Researcher: The target is an Hpt domain-containing protein from Sphingorhabdus sp.

Target sequence: MPNVLTTDKDVLLQAIKDHSEAEEHSSRADDVTDSKTQRSAQRLAERIPAYLENCSHNVTIMQEALDRADFEAVAILGHNLRGSGGAFGFQAITDFGAGLELASEDNDLEKARTLLRALSSYLKGIEIPA

Starting nanobody: QVQLVESGGGLVQPGGSLRLSCAASGSTFGENAVGWYRQAPGKQRELVAHISVFDRTGYADSVKGRFTISRDNAKNTVYLQMNSLKPEDTAVYYCNEAAYIDYGGRPYVRPANDSWGQGTQVTVSS

Predicted starting complex, target first:
């Protein structure tokens, strides 16, 4: 697999676009099943920017919840990240969600904060730095 | 901020092995992916290997099967085990925090910042 060095959001957005187009072109036959699969992938890719923005917002919510030791809120949001990350193509978000959920169940404040900072850094890596 | 210090380089014959260390200071170790990079004289710096926060790894094609990246969180250190070294592996090796995005099963890795350490020299010479 080729390694692609990326330095900004535009390269990632182009990779997302290329992935969606490859899914469309991989179906050479006019199979109805393949067409539905391609339309579903296209619609999911179109939702990625909003999904990532919501993830960033949820990081803020979880940071505030940890300030008041509300591990239940962090566990719920962690569970949602675990369930959604892979579906949007981001295995790392699934991993962060699973880690946050586990840290919250253990009432491990320091681990939860470390994971939130790491998730925040991950999401900033998708965005163009200010 | 995390300060990263590279060590473990040296002079080695072709076919030899070296283990590089990337030691971090500060409380933020483990919050970012880490990449090993190398720069030979007159060439651009290139990514050699990376390891994510969750220990997912990847390698440049030129080193696959010969190099292994790993992390020891107890020691705040990332290692690069380099086996079957070749003259073309001669370079200054650097570690840096990395922005790591794994989209669609493909990793996209870039340096997290512009600040580079002094690196550690690896020379493979007969």
């Amino acid at each position: 697999m080729p390694n692609v060095l990326t330095t900004d959001k535009d390269v990632l957005l182009q990779a997302i676009k290329d992935h969606s187009e490859a899914e469309e072109h991989s179906s050479r036959a006019d199979d109805v099943t393949d067409s539905k699969t391609q339309r579903s992938a296209q619609r999911l890719a179109e939702r990625i920017p909003a999904y990532l923005e919501n993830c960033s917002h949820n990081v803020t919510i979880m940071q505030e919840a940890l300030d008041r030791a509300d591990f239940e809120a962090v566990a719920i949001l962690g569970h949602n990240l675990r369930g959604s990350g892979g579906a949007f193509g981001f295995q790392a978000i699934t991993d962060f969600g699973a880690g946050l959920e586990l840290a919250s169940e253990d009432n491990d404040l320091e681990k939860a904060r470390t994971l939130l900072r790491a998730l925040s850094s991950y999401l900033k890596g998708i965005e163009i730095p200010a | 901020q995390v300060q990263l210090v590279e060590s473990g380089g040296g002079l080695v014959q072709p076919g030899g092995s070296l283990r590089l260390s990337c030691a971090a200071s500060g409380s933020t170790f483990g919050e970012n992916a880490v990449g090993w990079y190398r720069q030979a004289p007159g060439k651009q710096r290139e990514l050699v290997a990376h390891i994510s926060v969750f220990d997912r790894t990847g390698y440049a094609d030129s080193v696959k099967g010969r190099f292994t990246i790993s992390r020891d969180n107890a020691k705040n250190t990332v290692y690069l085990q380099m086996n079957s070294l070749k003259p073309e592996d001669t370079a200054v090796y650097y570690c840096n925090e990395a922005a790591y995005i794994d989209y669609g099963g493909r990793p996209y890795v870039r340096p997290a910042n512009d600040s580079w350490g002094q690196g550690t020299q690896v020379t493979v010479s007969s």

Modeller: All structures and outcomes here are computed predictions, not measurements.

Researcher: Numbering sequentially along each chain, how does the binder mutant F54R/Y103L/V109I fare?

Modeller: Binder Phe54 rests on target Asp95, Phe96 and Leu115, Tyr103 on target Ala15, Ile16, His19, Ile48, Gly89 and Phe90, and Val109 grazes target Leu5. The mutant scores far below the starting design, which remains the template. No reliable pose emerges, perhaps because two aromatic rings leave largely nonpolar patches.

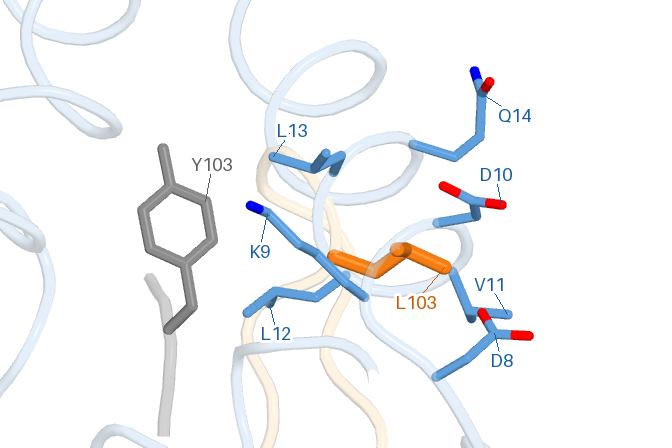
Y103L overlaid on the template's pose, with the old side chain gray, the new one orange and target Asp8 through Gln14 blue. Dashes in these pictures mark polar contacts in a single prediction; the text goes by what most predictions agree on, which may be fewer bonds.

Researcher: What about N32R/F54G/R110P?

Modeller: Besides Phe54, this replaces binder Asn32, which hydrogen-bonds to target Ser121, and Arg110, which touches target Thr6 and hydrogen-bonds to the target's Gly125 backbone. The calculation strongly disfavors it, and its placement is uncertain. Glycine cannot fill a ring's space and proline cannot donate a hydrogen bond, so either may contribute.

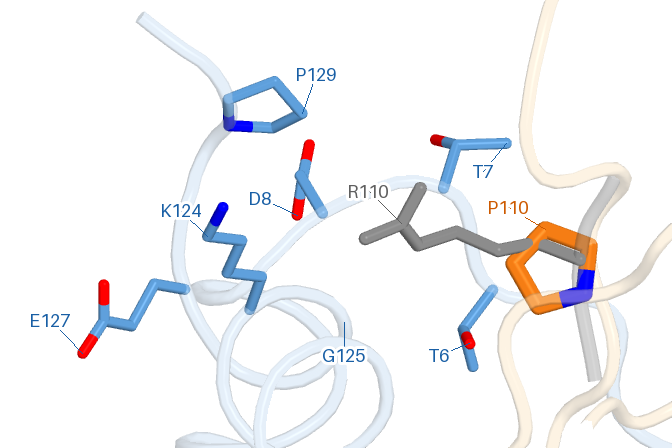
R110P overlaid on the template's pose, near target Thr6 and Gly125.

Researcher: And V53I/D102G/Y103A?

Modeller: Binder Val53 lies against target Ala118, while Asp102, next to the well-packed Tyr103, skims target Gly89, Phe90, Gln91 and Tyr122. This mutant is far inferior by the score. It has no dependable pose; I suspect alanine leaves the tyrosine's site empty while glycine loosens CDR3.

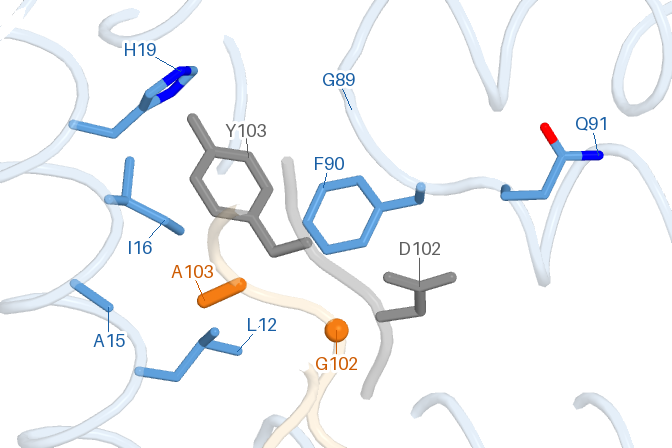
Y103A/D102G overlaid on the template's pose, near target Ile16, His19 and Phe90.

Researcher: What happens with S52L/V53I/A99D?

Modeller: Of these binder residues, only Val53 has a steady partner, target Ala118. The result falls far below the template, without a trustworthy pose. Crowding in CDR2 or a poorly accommodated charge at 99 is possible, but the contacts do not settle it.

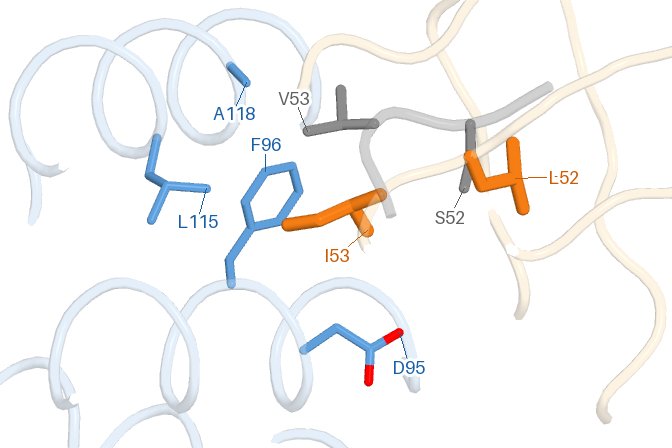
V53I/S52L with target Asp95, Phe96, Leu115 and Ala118.

Researcher: How about I101F/Y108T/R110N?

Modeller: Binder Ile101 sits against target Leu12 and Ile126, Tyr108 against target Ala15, and Arg110 reaches target Thr6 and Gly125. The mutant is heavily disfavored by the calculation. Its docking is unresolved. Phenylalanine may fit the isoleucine's space badly, and the two shorter side chains may miss their partners.

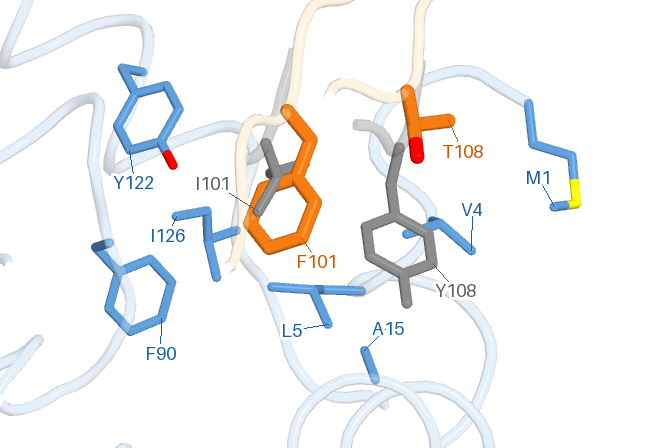
I101F/Y108T with target Ala15, Phe90, Tyr122 and Ile126.

Researcher: And I101G/R106I/R110F?

Modeller: Binder Ile101 and Arg110 have those same partners, and Arg106 has no lasting one. By the score, this is much inferior. No convincing complex forms, plausibly because glycine gives up hydrophobic packing and phenylalanine lacks arginine's hydrogen-bond donors.

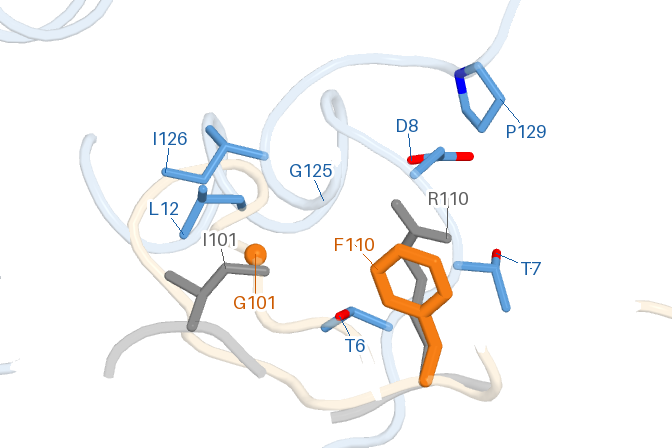
R110F/I101G overlaid on the template's pose, near target Thr6, Leu12, Gly125 and Ile126.

Researcher: What does Y59W/I101L/R110K do?

Modeller: It changes the same contacting pair, plus binder Tyr59, which has no regular contact. It scores below the template, again with an uncertain pose. Leucine preserves hydrophobicity and lysine charge, so exact shape may matter, though the tryptophan could also be responsible.

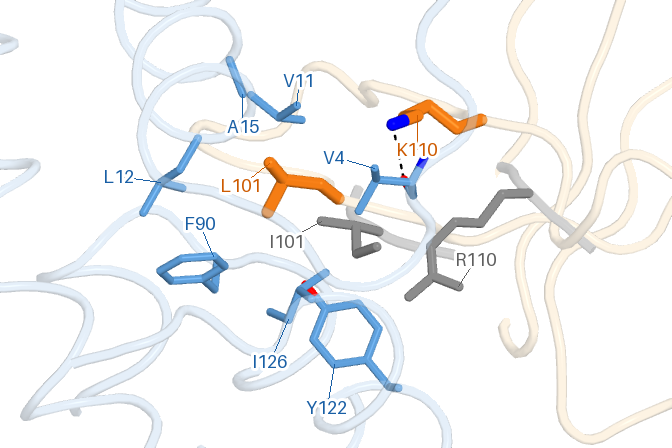
I101L/R110K with target Leu12, Phe90, Tyr122 and Ile126.

Researcher: What about A99F/Y100D/G104N?

Modeller: Binder Ala99 has no steady partner, Tyr100 brushes target Tyr122, and Gly104 shares a backbone hydrogen bond with target Gly89. The calculation strongly favors this mutant, which becomes the template. Phe99 covers target Ser121 and Gly125, Asp100 remains peripheral, and Asn104 keeps the backbone bond. Binder Ile101 also gains target Tyr122, and Arg110 gains target Lys9. The new ring may fill unused space along the helix, but its contribution is not isolated.

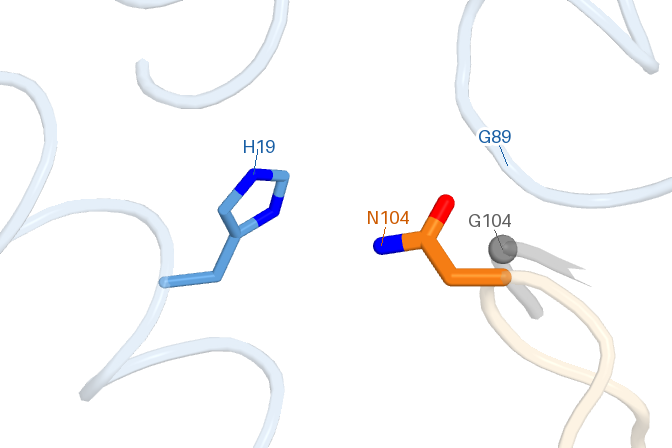
G104N with target His19 and Gly89.

Researcher: How does N32H/I101P/Y103F compare?

Modeller: Binder Asn32 bonds to target Ser121, and Ile101 now nestles among target Leu12, Phe90, Tyr122, Gly125 and Ile126. Binder Tyr103 adds a hydrogen bond with target His19 to its packing. The mutant scores far lower and cannot be placed reliably. Proline may distort CDR3, and phenylalanine lacks tyrosine's hydrogen-bonding hydroxyl.

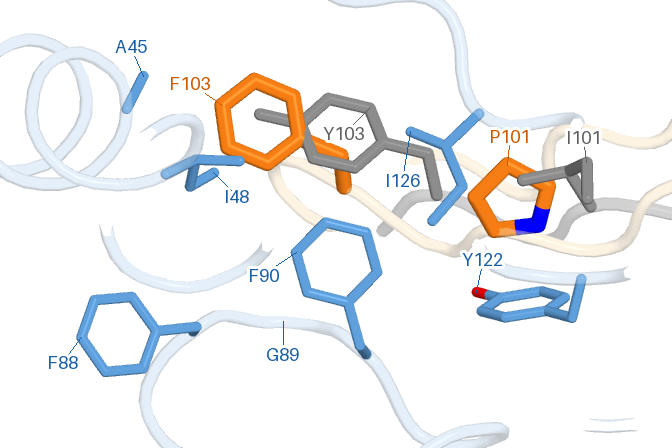
Y103F/I101P with target Ile48, Phe90, Tyr122 and Ile126.

Researcher: And D55G/T57D/P107R?

Modeller: Binder Asp55 and Thr57 make no lasting contact, and Pro107 only grazes target Val4 and Leu5. This scores above the template and replaces it. None of the new residues steadily touches the target, but binder Asp102 now presses against target Phe90, Gln91 and Ala92. The benefit may be indirect, through loop shape.

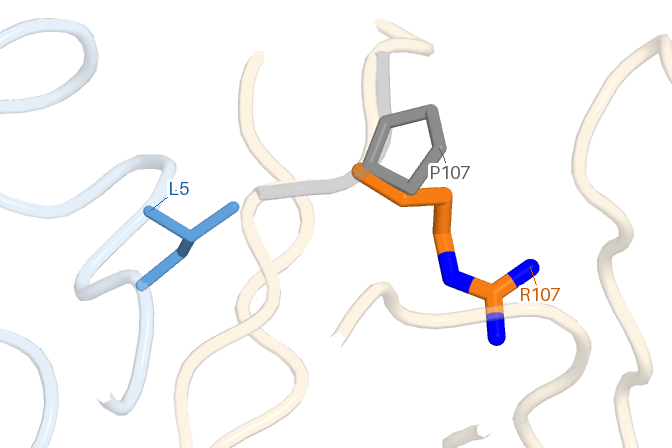
P107R with target Leu5.

Researcher: What happens with N32D/Y103L/P111V?

Modeller: Binder Asn32 bonds to target Ser121, and Pro111 touches target Val4. Binder Tyr103 meets target Leu12, Ile16, Ile48, Gly89 and Phe90 and bonds to His19. The mutant is far inferior by the score. Leu103 stays in the site but loses target Leu12, Ile48 and the His19 bond. Binder Asp32 and Val111 make little or no contact, and Asp102 loses its packing with target Phe90 and its backbone partners, target Gln91 and Ala92. The tyrosine may therefore help seat its neighbor.

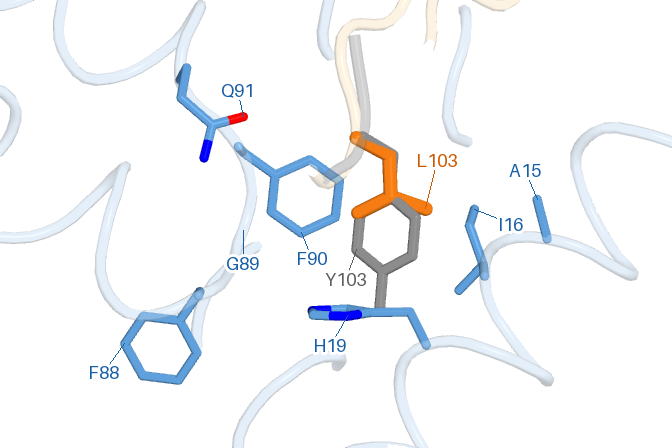
Y103L with target Ala15, Ile16, His19 and Phe90.

Researcher: How about D102N/Y103P/N104I?

Modeller: On either side of binder Tyr103, Asp102 hydrogen-bonds to target Tyr122 and the backbone of target Gln91 and Ala92, while Asn104 bonds to target His19 and Gly89. The calculation disfavors this by a wide margin. No credible pose remains, probably because the ring and the polar network around it are disturbed together.

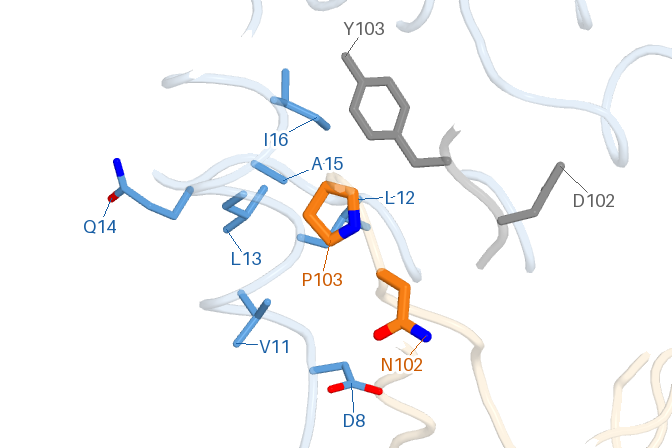
Y103P/D102N overlaid on the template's pose, near target Leu12, Ala15 and Ile16.

Researcher: And R56G/Y103R/Y108L?

Modeller: Binder Arg56 skims target Ala92 and Asp95, Tyr103 occupies the site by target Ile16, and Tyr108 leans on target Val11 and Leu12. The mutant lands far below the template, with its position unresolved. A charged arginine likely suits the mostly hydrophobic site at 103 poorly, though the other substitutions may add to the loss.

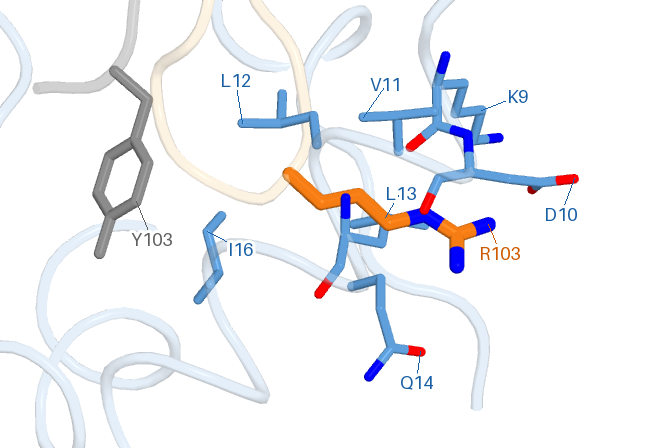
Y103R overlaid on the template's pose, near target Val11, Leu12 and Ile16.

Researcher: What does R56I/N104V/R107K do?

Modeller: Binder Arg56 lightly touches target Ala92 and Asp95, Asn104 bonds to target His19 and Gly89, and Arg107 has no steady partner. By the score, it is much inferior. Val104 retains the backbone bond but merely rests against target His19. Binder Ile56 and Lys107 make no lasting contact, and Arg110 loses target Lys9. The missing histidine bond is only a possible contributor, since the starting design docks with glycine here; valine's branching may also strain the loop.

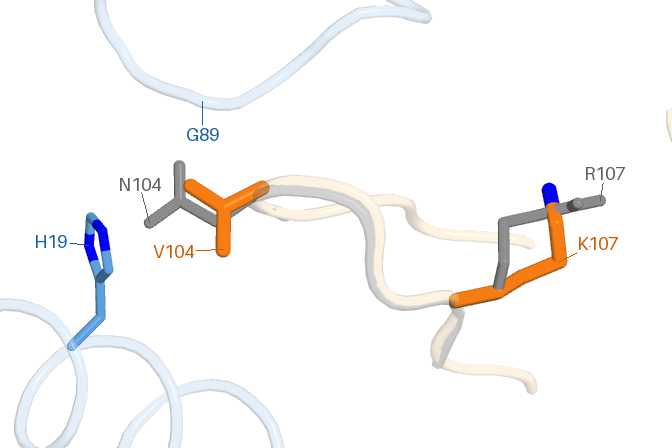
N104V/R107K with target His19 and Gly89.

Researcher: What about N32L/F54D/F99W?

Modeller: Binder Asn32 bonds to target Ser121, Phe54 covers target Asp95, Phe96 and Leu115, and Phe99 lies over target Gly125. The calculation strongly disfavors the mutant and gives no reliable pose. Aspartate plausibly trades packing for repulsion from target Asp95, and tryptophan may be too large.

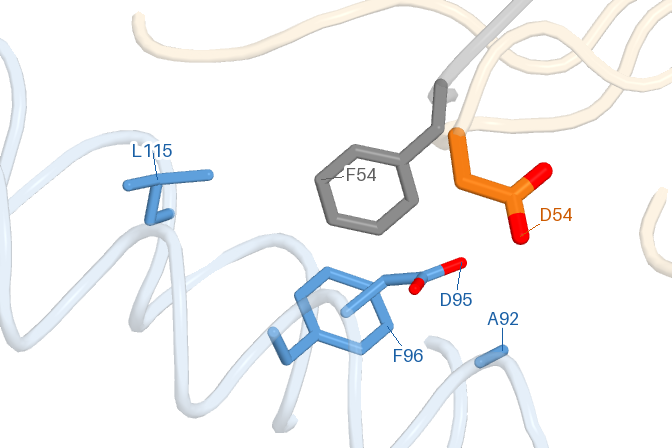
F54D overlaid on the template's pose, near target Asp95, Phe96 and Leu115.

Researcher: How does V53A/F99L/D100N fare?

Modeller: Binder Val53 contacts target Ala118, Phe99 contacts target Gly125, and Asp100 brushes target Tyr122. It scores below the template. Ala53 loses contact, while Leu99 and Asn100 only graze the target. The pose shifts: binder Glu31 trades its salt bridge with target Arg117 for packing against target Thr114 and Leu115, binder Asn32 loses its bond, and binder His50 meets target Leu5. The smaller side chains may brace the binder less well against this helix.

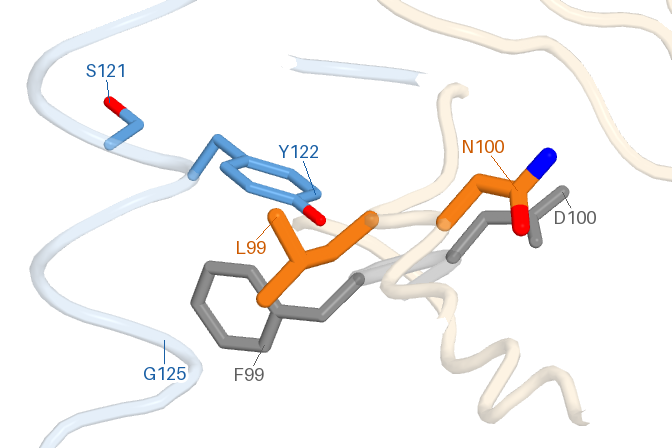
F99L/D100N with target Ser121, Tyr122 and Gly125.

Researcher: And G30S/N32Y/S52N?

Modeller: Binder Gly30 and Ser52 lack steady contacts, and Asn32 hydrogen-bonds to target Ser121. This mutant is superior by the score and becomes the template. Tyr32 lies against that serine, Ser30 skims target Thr114 and Ala118, and Asn52 has no regular partner. Binder Val53 gains target Phe96. The hydrogen bond at 32 thus seems dispensable, perhaps because packing compensates.

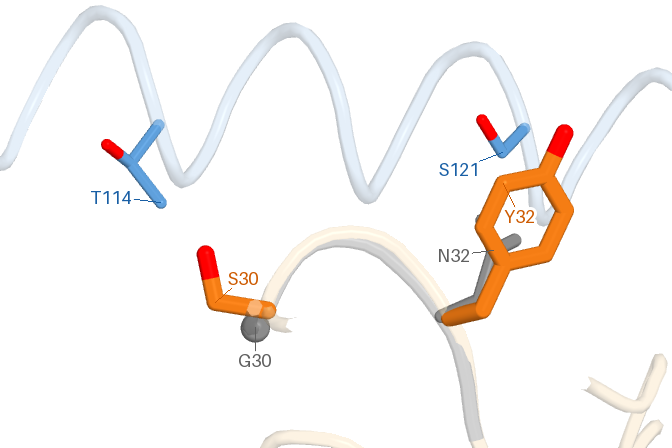
N32Y/G30S with target Thr114 and Ser121.

Researcher: Which design is best overall?

Modeller: The one combining A99F/Y100D/G104N, D55G/T57D/P107R and G30S/N32Y/S52N. It scores far above the start, with a confidently predicted interface.

Final sequence: QVQLVESGGGLVQPGGSLRLSCAASGSTFSEYAVGWYRQAPGKQRELVAHINVFGRDGYADSVKGRFTISRDNAKNTVYLQMNSLKPEDTAVYYCNEAFDIDYNGRRYVRPANDSWGQGTQVTVSS

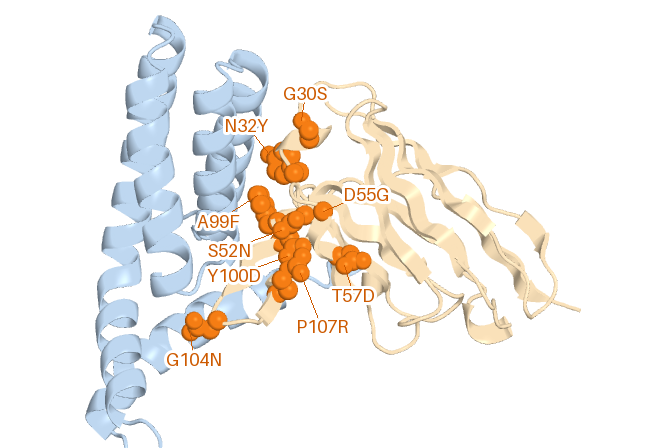
The final complex, with the target pale blue, the binder pale orange and side chains that differ from the start as orange spheres.

Researcher: What does this target want from a binder?

Modeller: The predictions favor a CDR3 that combines hydrophobic fit with hydrogen bonds. Binder Ile101 supplies a branched nonpolar side chain among target Leu12, Phe90, Tyr122 and Ile126. Binder Tyr103 offers a ring to target Ile16, Ile48 and Phe90 and a hydrogen bond to target His19. Its neighbors are small and polar: Asp102 for the target's Gln91 and Ala92 backbone, and Asn104 for target His19 and Gly89.

Around that core, they favor binder aromatics: Phe54 by target Phe96 and Leu115, Phe99 over target Gly125, Tyr32 on target Ser121 and Tyr108 by target Val11 and Leu12. Binder Val53 adds compact packing. Glu31 and Arg56 on the binder form salt bridges with target Arg117 and Asp95, respectively, and binder Arg110 reaches the target's Gly125 backbone.

The calculation disfavors every mutant replacing binder Val53, Phe54, Ile101, Tyr103 or Arg110, even conservatively. It also argues against charge at 54 or 103, proline in the CDR3 core and branched hydrophobic residues at 104. Because the substitutions all come in groups, each single-position preference remains an inference.